An exposed phenylalanine, set on a helix between a lysine and a glycine, was the landmark of this site: an oily, aromatic surface with a positive charge beside it. The target was a PIN domain-containing protein from Actinomycetota, and the binder was a nanobody, whose three variable loops (CDR1, CDR2 and CDR3) could reach that surface. Every structure here was modelled and every ranking reflects a predicted change in binding; nothing was measured.

Target sequence: MITTAIDSNILIDILFNDQEFAADSAAALTSSSMQGAVVICSVVIAEVAGYFPQAEAAQKFFSGIDAGITALDTKGAISAGQIWRHRSQKDRTRILPDYIVAAHAVEFADRLLTRDAGFTRMNVPGLVVVSPESLLA

Starting nanobody sequence: QVQLVQSGGGLVQAGGSLRLSCAASVRTFSLYSMGWYRQAPGKQRELVADITIVGYTNYADSGKGRFTISRDNAKNTVYLQMNRLKPEDTAVYYCHALKQLGGRVEAWGQGTQVTVSS

The two are predicted to dock like this:
Amino acid sequence: MITTAIDSNILIDILFNDQEFAADSAAALTSSSMQGAVVICSVVIAEVAGYFPQAEAAQKFFSGIDAGITALDTKGAISAGQIWRHRSQKDRTRILPDYIVAAHAVEFADRLLTRDAGFTRMNVPGLVVVSPESLLA
Amino acid sequence: QVQLVQSGGGLVQAGGSLRLSCAASVRTFSLYSMGWYRQAPGKQRELVADITIVGYTNYADSGKGRFTISRDNAKNTVYLQMNRLKPEDTAVYYCHALKQLGGRVEAWGQGTQVTVSS
């Protein structure tokens, strides 16, 4: 049983039926739900929900995923803020929400599913990053 | 599992308009990307327009500016408004539904003939 946290870009690929990525992102999400639990951070939920014209439509979308634990606790949030404060010069464009997503994945999941390879460079202790390509290989 | 019931085709003179409709037999219609394809005799089926679950639209060059895709999630229906029709728009038009969330489901309508006379 493997618990997988889902980053926004996986869901956004599905929302827009992205010609390049949607099929792999959808397959990776399905594979993750067959291997164990799926969790989605509330930051990701907020970002994705913002694409829907109505809250009801967003709620239906997330109900279809059967995702668990959505909020980061105080301990995880403090950790995210400290790692963000000490981020390297190369990571200066990384915004705090990305560190919250990473910290949530470390606390509540075994891995983070994302197409953003930059998560590996953020130096978040304990973060395991998988892409749709690597998960499906 | 998904049944797509198409309506609205027929014979029209060049320069005229038609509106195609496609009603879906699902409770989760809002989770489907919907589209319209067409196939003329002896040609491959080609995309005309599609619309995502968030309402973003895409159009093939052949109908861009003349055709409008829309959806009504309350009625489980997708529409194709076709204006300024040309004889080269003559084809069988197919409704297409795709849901990727929760396992891939794909379905096609039976087709609707559109004939544009000069």
């Amino acid at each position: 049983m493997i618990t997988t946290a889902i980053d926004s870009n996986i869901l956004i690929d599905i929302l827009f039926n992205d010609q390049e990525f949607a099929a792999d992102s959808a397959a990776a999400l399905t594979s993750s739900s067959m291997q164990g639990a799926v969790v989605i951070c509330s930051v990701v939920i907020a970002e994705v929900a913002g694409y829907f014209p109505q809250a009801e439509a967003a709620q239906k979308f997330f109900s279809g995923i059967d995702a668990g634990i959505t909020a980061l606790d105080t301990k995880g949030a403090i950790s995210a803020g400290q790692i963000w404060r000490h981020r390297s010069q190369k990571d200066r464009t990384r915004i705090l929400p990305d560190y919250i997503v990473a910290a949530h994945a470390v606390e509540f999941a075994d891995r983070l599913l994302t197409r953003d390879a930059g998560f590996t460079r953020m130096n978040v202790p304990g973060l395991v990053v998988v892409s749709p390509e690597s998960l499906l290989a | 599992q998904v049944q797509l019931v198409q309506s609205g085709g027929g014979l029209v003179q060049a320069g005229g308009s038609l509106r195609l409709s496609c009603a879906a037999s699902v409770r989760t219609f809002s989770l489907y990307s919907m589209g319209w394809y067409r196939q003329a005799p002896g040609k491959q089926r080609e995309l005309v327009a599609d619309i995502t679950i968030v309402g973003y639209t895409n159009y093939a060059d052949s109908g861009k500016g003349r055709f409008t895709i829309s959806r009504d999630n309350a009625k489980n229906t997708v529409y194709l408004q076709m204006n300024r029709l040309k004889p080269e728009d003559t084809a069988v038009y197919y409704c297409h539904a795709l849901k990727q969330l929760g396992g891939r489901v794909e379905a096609w309508g039976q087709g609707t003939q559109v004939t544009v006379s000069s």

Residues were numbered sequentially along each chain. The phenylalanine was the target's F61. In the starting design, the binder's L31 in CDR1 rested against it, as did I53 in CDR2 and L101 in CDR3. I53 also touched the target's L15. Beside it, the binder's V54 sat among the target's L15, F16, Y51 and F52, while T52 and Y56 both lay against F16. L101 reached the target's G64 and I65 as well. The one side-chain hydrogen bond came from the binder's Q100 to the target's N17, with Q100 also lying against A22. This starting design was the first parent.

The first mutation was I53D, in the middle of CDR2. The design ranked far lower than the parent. I53 had been in contact with the target's L15 and F61; with D53 the model gave no trustworthy arrangement, so no new contacts could be read. A likely reason is that a negative charge was poorly suited to a spot lined by leucine and phenylalanine. The parent was kept.

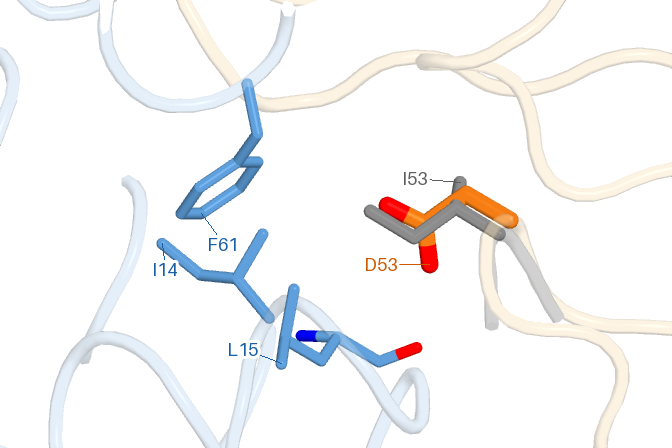
I53D laid onto the earlier design's pose, near the target's L15 and F61, with the old side chain in gray, the new one in orange and the target's residues in blue. Here and below, any dashes link polar atoms that lie close in one sampled model; the text follows the consensus of the predictions, so the two can differ.

The second design changed two neighbors in CDR2 together, I53W + V54F. It also ranked far lower. The parent's I53 had touched the target's L15 and F61, and its V54 had touched L15, F16, Y51 and F52; neither set of contacts could be placed with confidence afterwards. Both replacements were greasy but much larger, so crowding may have been the trouble. The pair was made together, so the drop cannot be assigned to either mutation. The parent stayed.

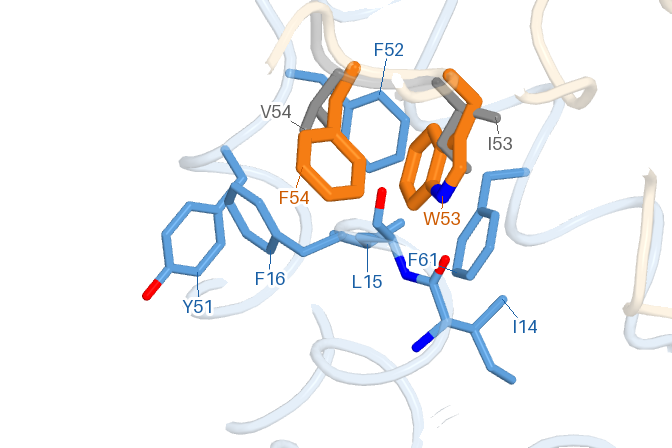
I53W + V54F laid onto the earlier design's pose, with the target's L15, F16, Y51, F52 and F61.

Next came Q100Y in CDR3. This design ranked level with the parent. Q100 had hydrogen-bonded to the target's N17 and lain against A22. Y100 gave up that bond and instead spread over the target's I14, A22, A23 and A26. The broader apolar contact of an aromatic ring may have offset the lost polar one. With no gain in rank, the parent kept its glutamine.

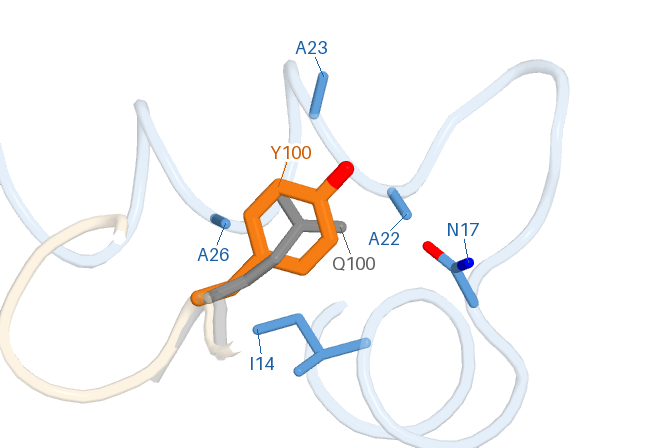
Q100Y beside the target's I14, N17, A22, A23 and A26.

In CDR1, the mutation was L31S. The design ranked far lower than the parent. L31 had rested on the target's F61, and with S31 no reliable pose remained. Serine is smaller and more polar than leucine, so it probably offered the phenylalanine too little apolar surface. The parent was unchanged.

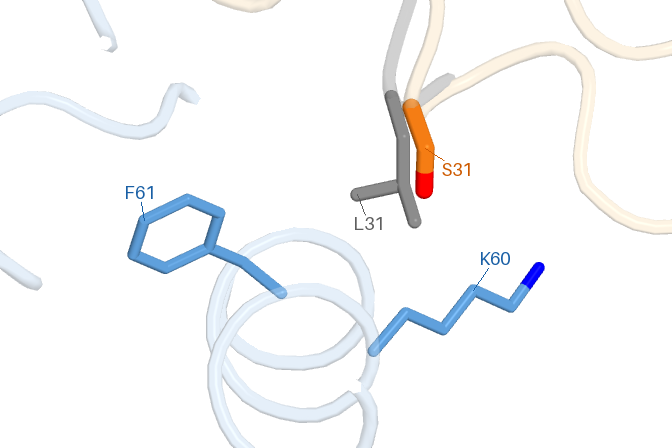
L31S near the target's K60 and F61.

The fifth design carried L101I in CDR3, a swap between two side chains of equal size but different branching. It ranked higher than the parent. L101 had touched the target's F61, G64 and I65; I101 kept all three and added I14. The hydrogen bond from the binder's Q100 to the target's N17 disappeared from the model, yet the rank still rose. The different shape of isoleucine may simply have suited this apolar patch better. L101I was carried forward, and this design became the new parent.

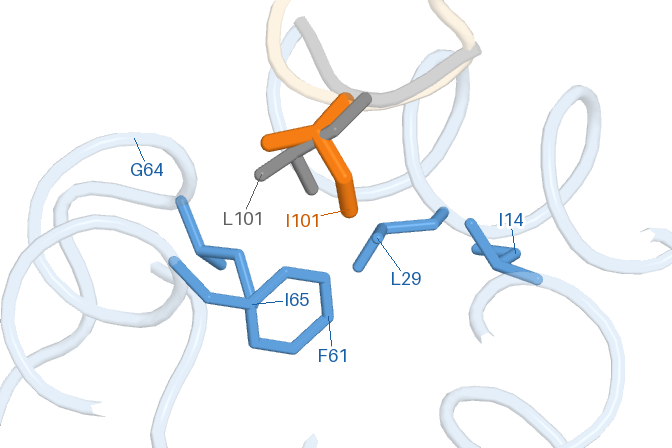
L101I with the target's I14, F61, G64 and I65.

The CDR1 pair S30T + L31K followed. The design ranked far lower than the parent. S30 had made only a marginal contact with the target's K60, while L31 had lain against F61; neither new residue could be placed reliably. One plausible cause is the positive charge of K31, arriving near the target's own K60 in place of an apolar side chain. Since S30T was made at the same time, its share is unknown. The parent stood.

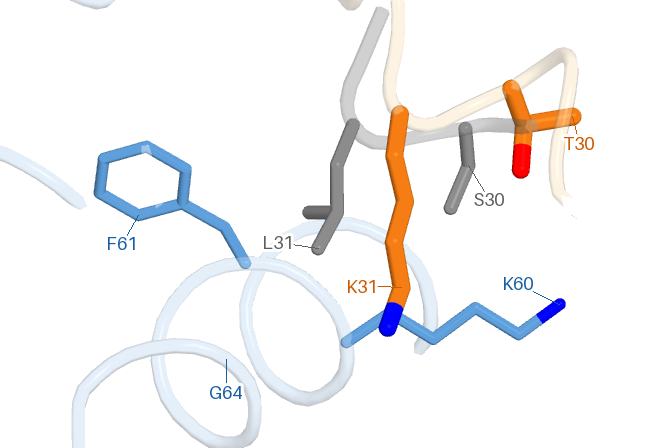
S30T + L31K near the target's K60, F61 and G64.

G102R, in CDR3, replaced a residue with no side chain by one that was long and charged. The design ranked far lower. G102 had only grazed the target's G64, and R102 left no dependable pose. The added bulk and charge were probably hard to fit where the loop ran close to the target. The mutation was dropped.

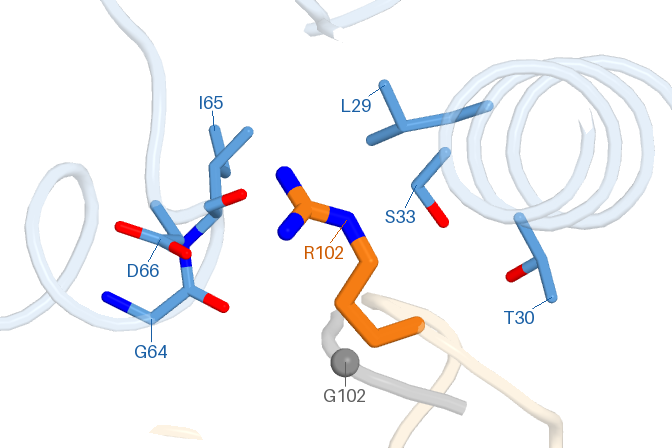
G102R laid onto the earlier design's pose, with the target's L29, T30, G64 and I65.

One step further from 101, K99Y was tried in the same loop. The design ranked level with the parent. K99 had made no lasting contact with the target, and Y99 made only a slight one, to G64. Elsewhere in the model, the binder's L31 added K60, Q100 regained its hydrogen bond to N17, and the backbone of G103 hydrogen-bonded to T30. Against that, I53 lost F61 and I101 lost I14. Gains and losses may have canceled. The parent kept its lysine.

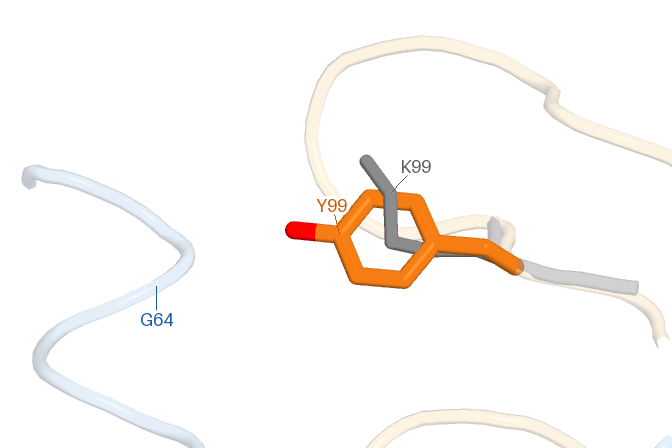
K99Y near the target's G64.

The ninth design joined two CDR3 mutations, L98R + I101R. It ranked far lower than the parent. L98 had made a faint contact with the target's N17, whereas I101 had touched I14, F61, G64 and I65; no confident contacts survived. Putting a charged arginine in the apolar setting of I101 is a likely part of the problem, though the two mutations were not separated. The parent remained.

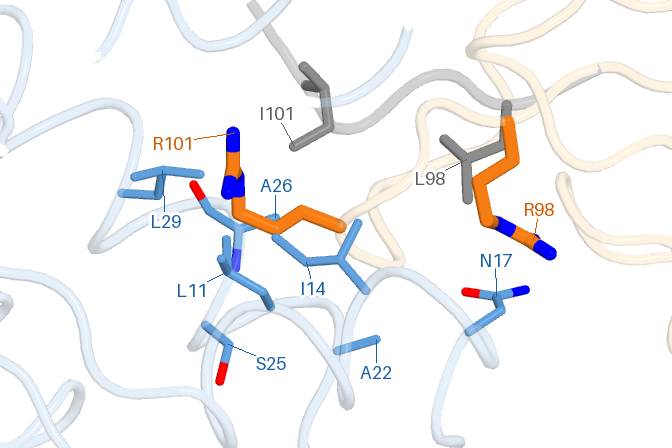
L98R + I101R laid onto the earlier design's pose, with the target's I14, N17, A22 and A26.

At S30 in CDR1, the mutation was S30W. The design ranked level with the parent. S30 had brushed the target's K60; W30 lay firmly against it, and the hydrogen bond from Q100 to N17 reappeared. The contacts do not explain why these additions brought no rise. The parent kept S30.

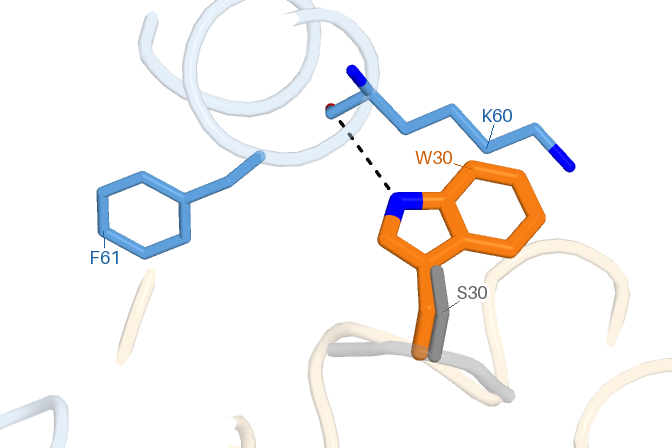
S30W near the target's K60 and F61.

CDR2 was revisited with I53P. This design ranked far lower. The contacts of I53 with the target's L15 and F61 were gone, along with any trustworthy pose. Proline is apolar but rigid, and it may have disturbed the loop's shape. The parent stayed in place.

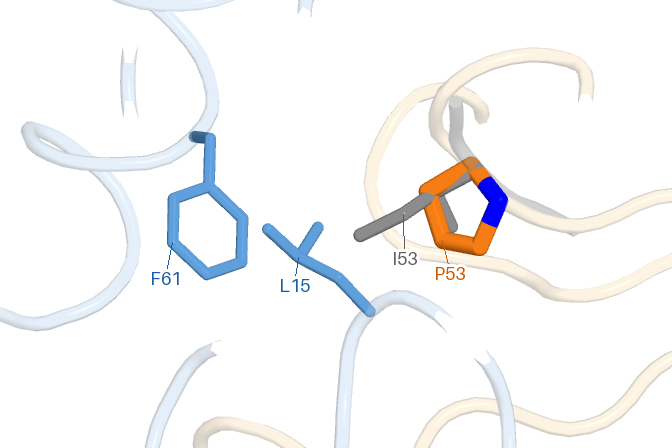
I53P near the target's L15 and F61.

L98F put an aromatic ring in CDR3 where leucine had lightly touched the target's N17. The design ranked far lower than the parent, and F98 could not be placed with confidence. The larger ring may have been difficult to accommodate. Leucine was retained.

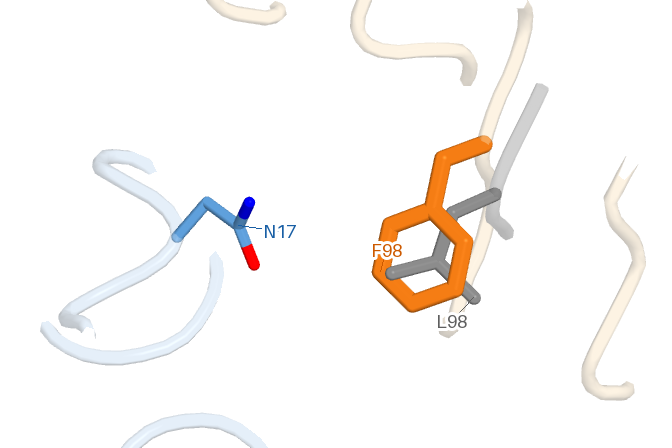
L98F near the target's N17.

I53V was the smallest change tried at that position. The design ranked lower than the parent, though its pose held. I53 had touched the target's L15 and F61; V53 kept L15, lost F61 and picked up F52. Valine is slightly smaller than isoleucine, which may be why it no longer reached the phenylalanine. I53 was kept.

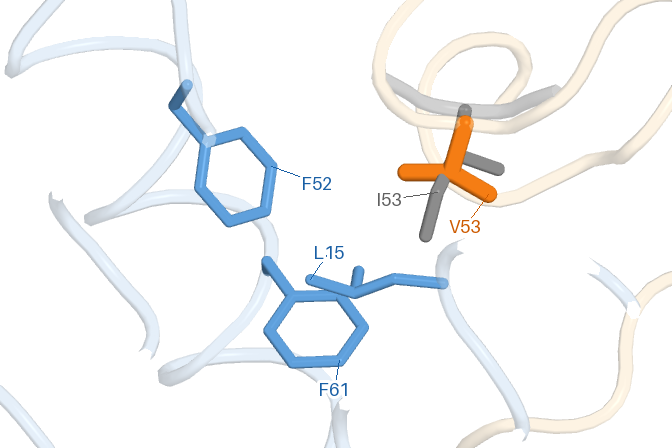
I53V with the target's L15, F52 and F61.

Also in CDR2, G55D gave a charged side chain to a residue that had made no lasting contact with the target. The design ranked higher than the parent. D55 merely grazed the target's P53, and no other contact changed, so the contacts give little explanation for the rise. G55D joined L101I in the new parent.

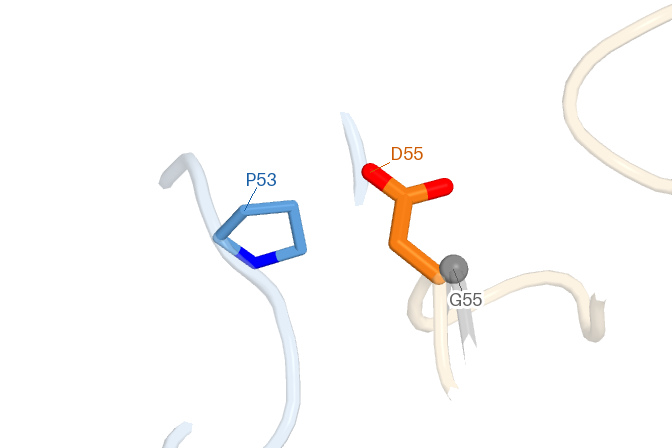
G55D near the target's P53.

K99Y then returned with a partner, as K99Y + G102V. The design ranked higher than the parent. Y99 again only skimmed the target's G64, but V102, replacing a glycine that had done little more, settled against L29 and I65. L31 added K60, Q100 regained its hydrogen bond to N17, and the G103 backbone bonded to T30, while I101 lost I14. The new apolar contact of V102 may have helped. K99Y alone had ranked level in an earlier parent, but G102V was never tried alone, so the credit stays with the pair. Both mutations were carried forward.

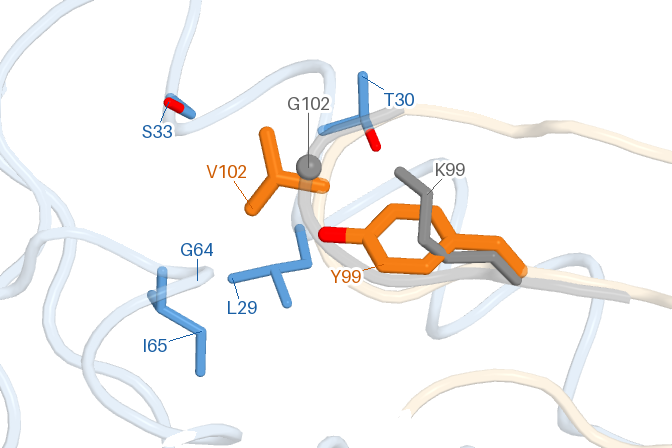
K99Y + G102V with the target's L29, T30, G64 and I65.

L98F was tried once more, in this new parent. The design ranked lower, though not by as much as before. L98 had lightly touched the target's N17, and F98 now made a fuller contact with it. That contact evidently did not make up for whatever the larger ring cost. The parent kept L98.

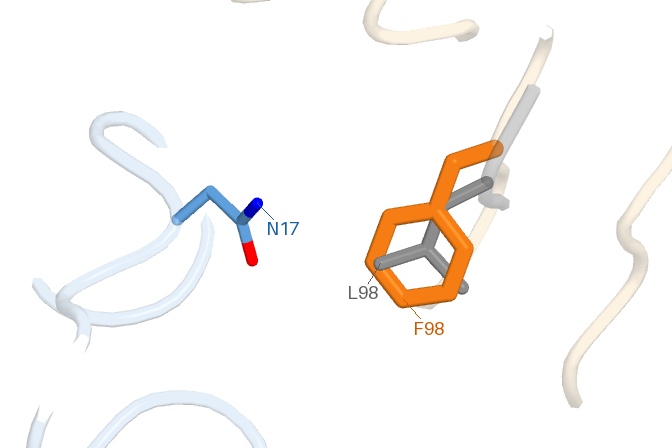
L98F near the target's N17.

The best design overall was therefore the parent from the fifteenth trial, carrying L101I, G55D, K99Y and G102V. It ranked far higher than the starting design, again by prediction only.

Best nanobody sequence: QVQLVQSGGGLVQAGGSLRLSCAASVRTFSLYSMGWYRQAPGKQRELVADITIVDYTNYADSGKGRFTISRDNAKNTVYLQMNRLKPEDTAVYYCHALYQIVGRVEAWGQGTQVTVSS

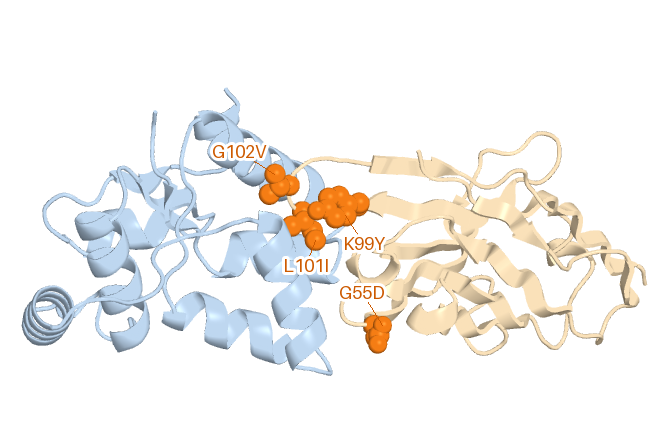
The whole final complex, with the target in pale blue, the binder in pale orange and the side chains that differ from the start as orange spheres.

For this target, the predictions favor an apolar core built around F61. Position 31 should stay leucine: serine ranked far lower, as did lysine when paired with S30T. Position 53 favors isoleucine; valine fell short, aspartate and proline did far worse, and tryptophan failed alongside V54F. Position 101 favors isoleucine over leucine, and arginine there failed together with L98R. At 102, valine did well beside Y99, whereas arginine did badly. Leucine is the safer choice at 98, since phenylalanine ranked lower in both parents. T52, V54 and Y56 line the pocket around F16, but the first and last were never varied and V54 never alone. The bond from Q100 to N17 looks helpful but not essential, because tyrosine ranked level. Aspartate at 55 is favored, for reasons the contacts leave open. Above all, the predictions advise against placing charge or excess bulk in the apolar center.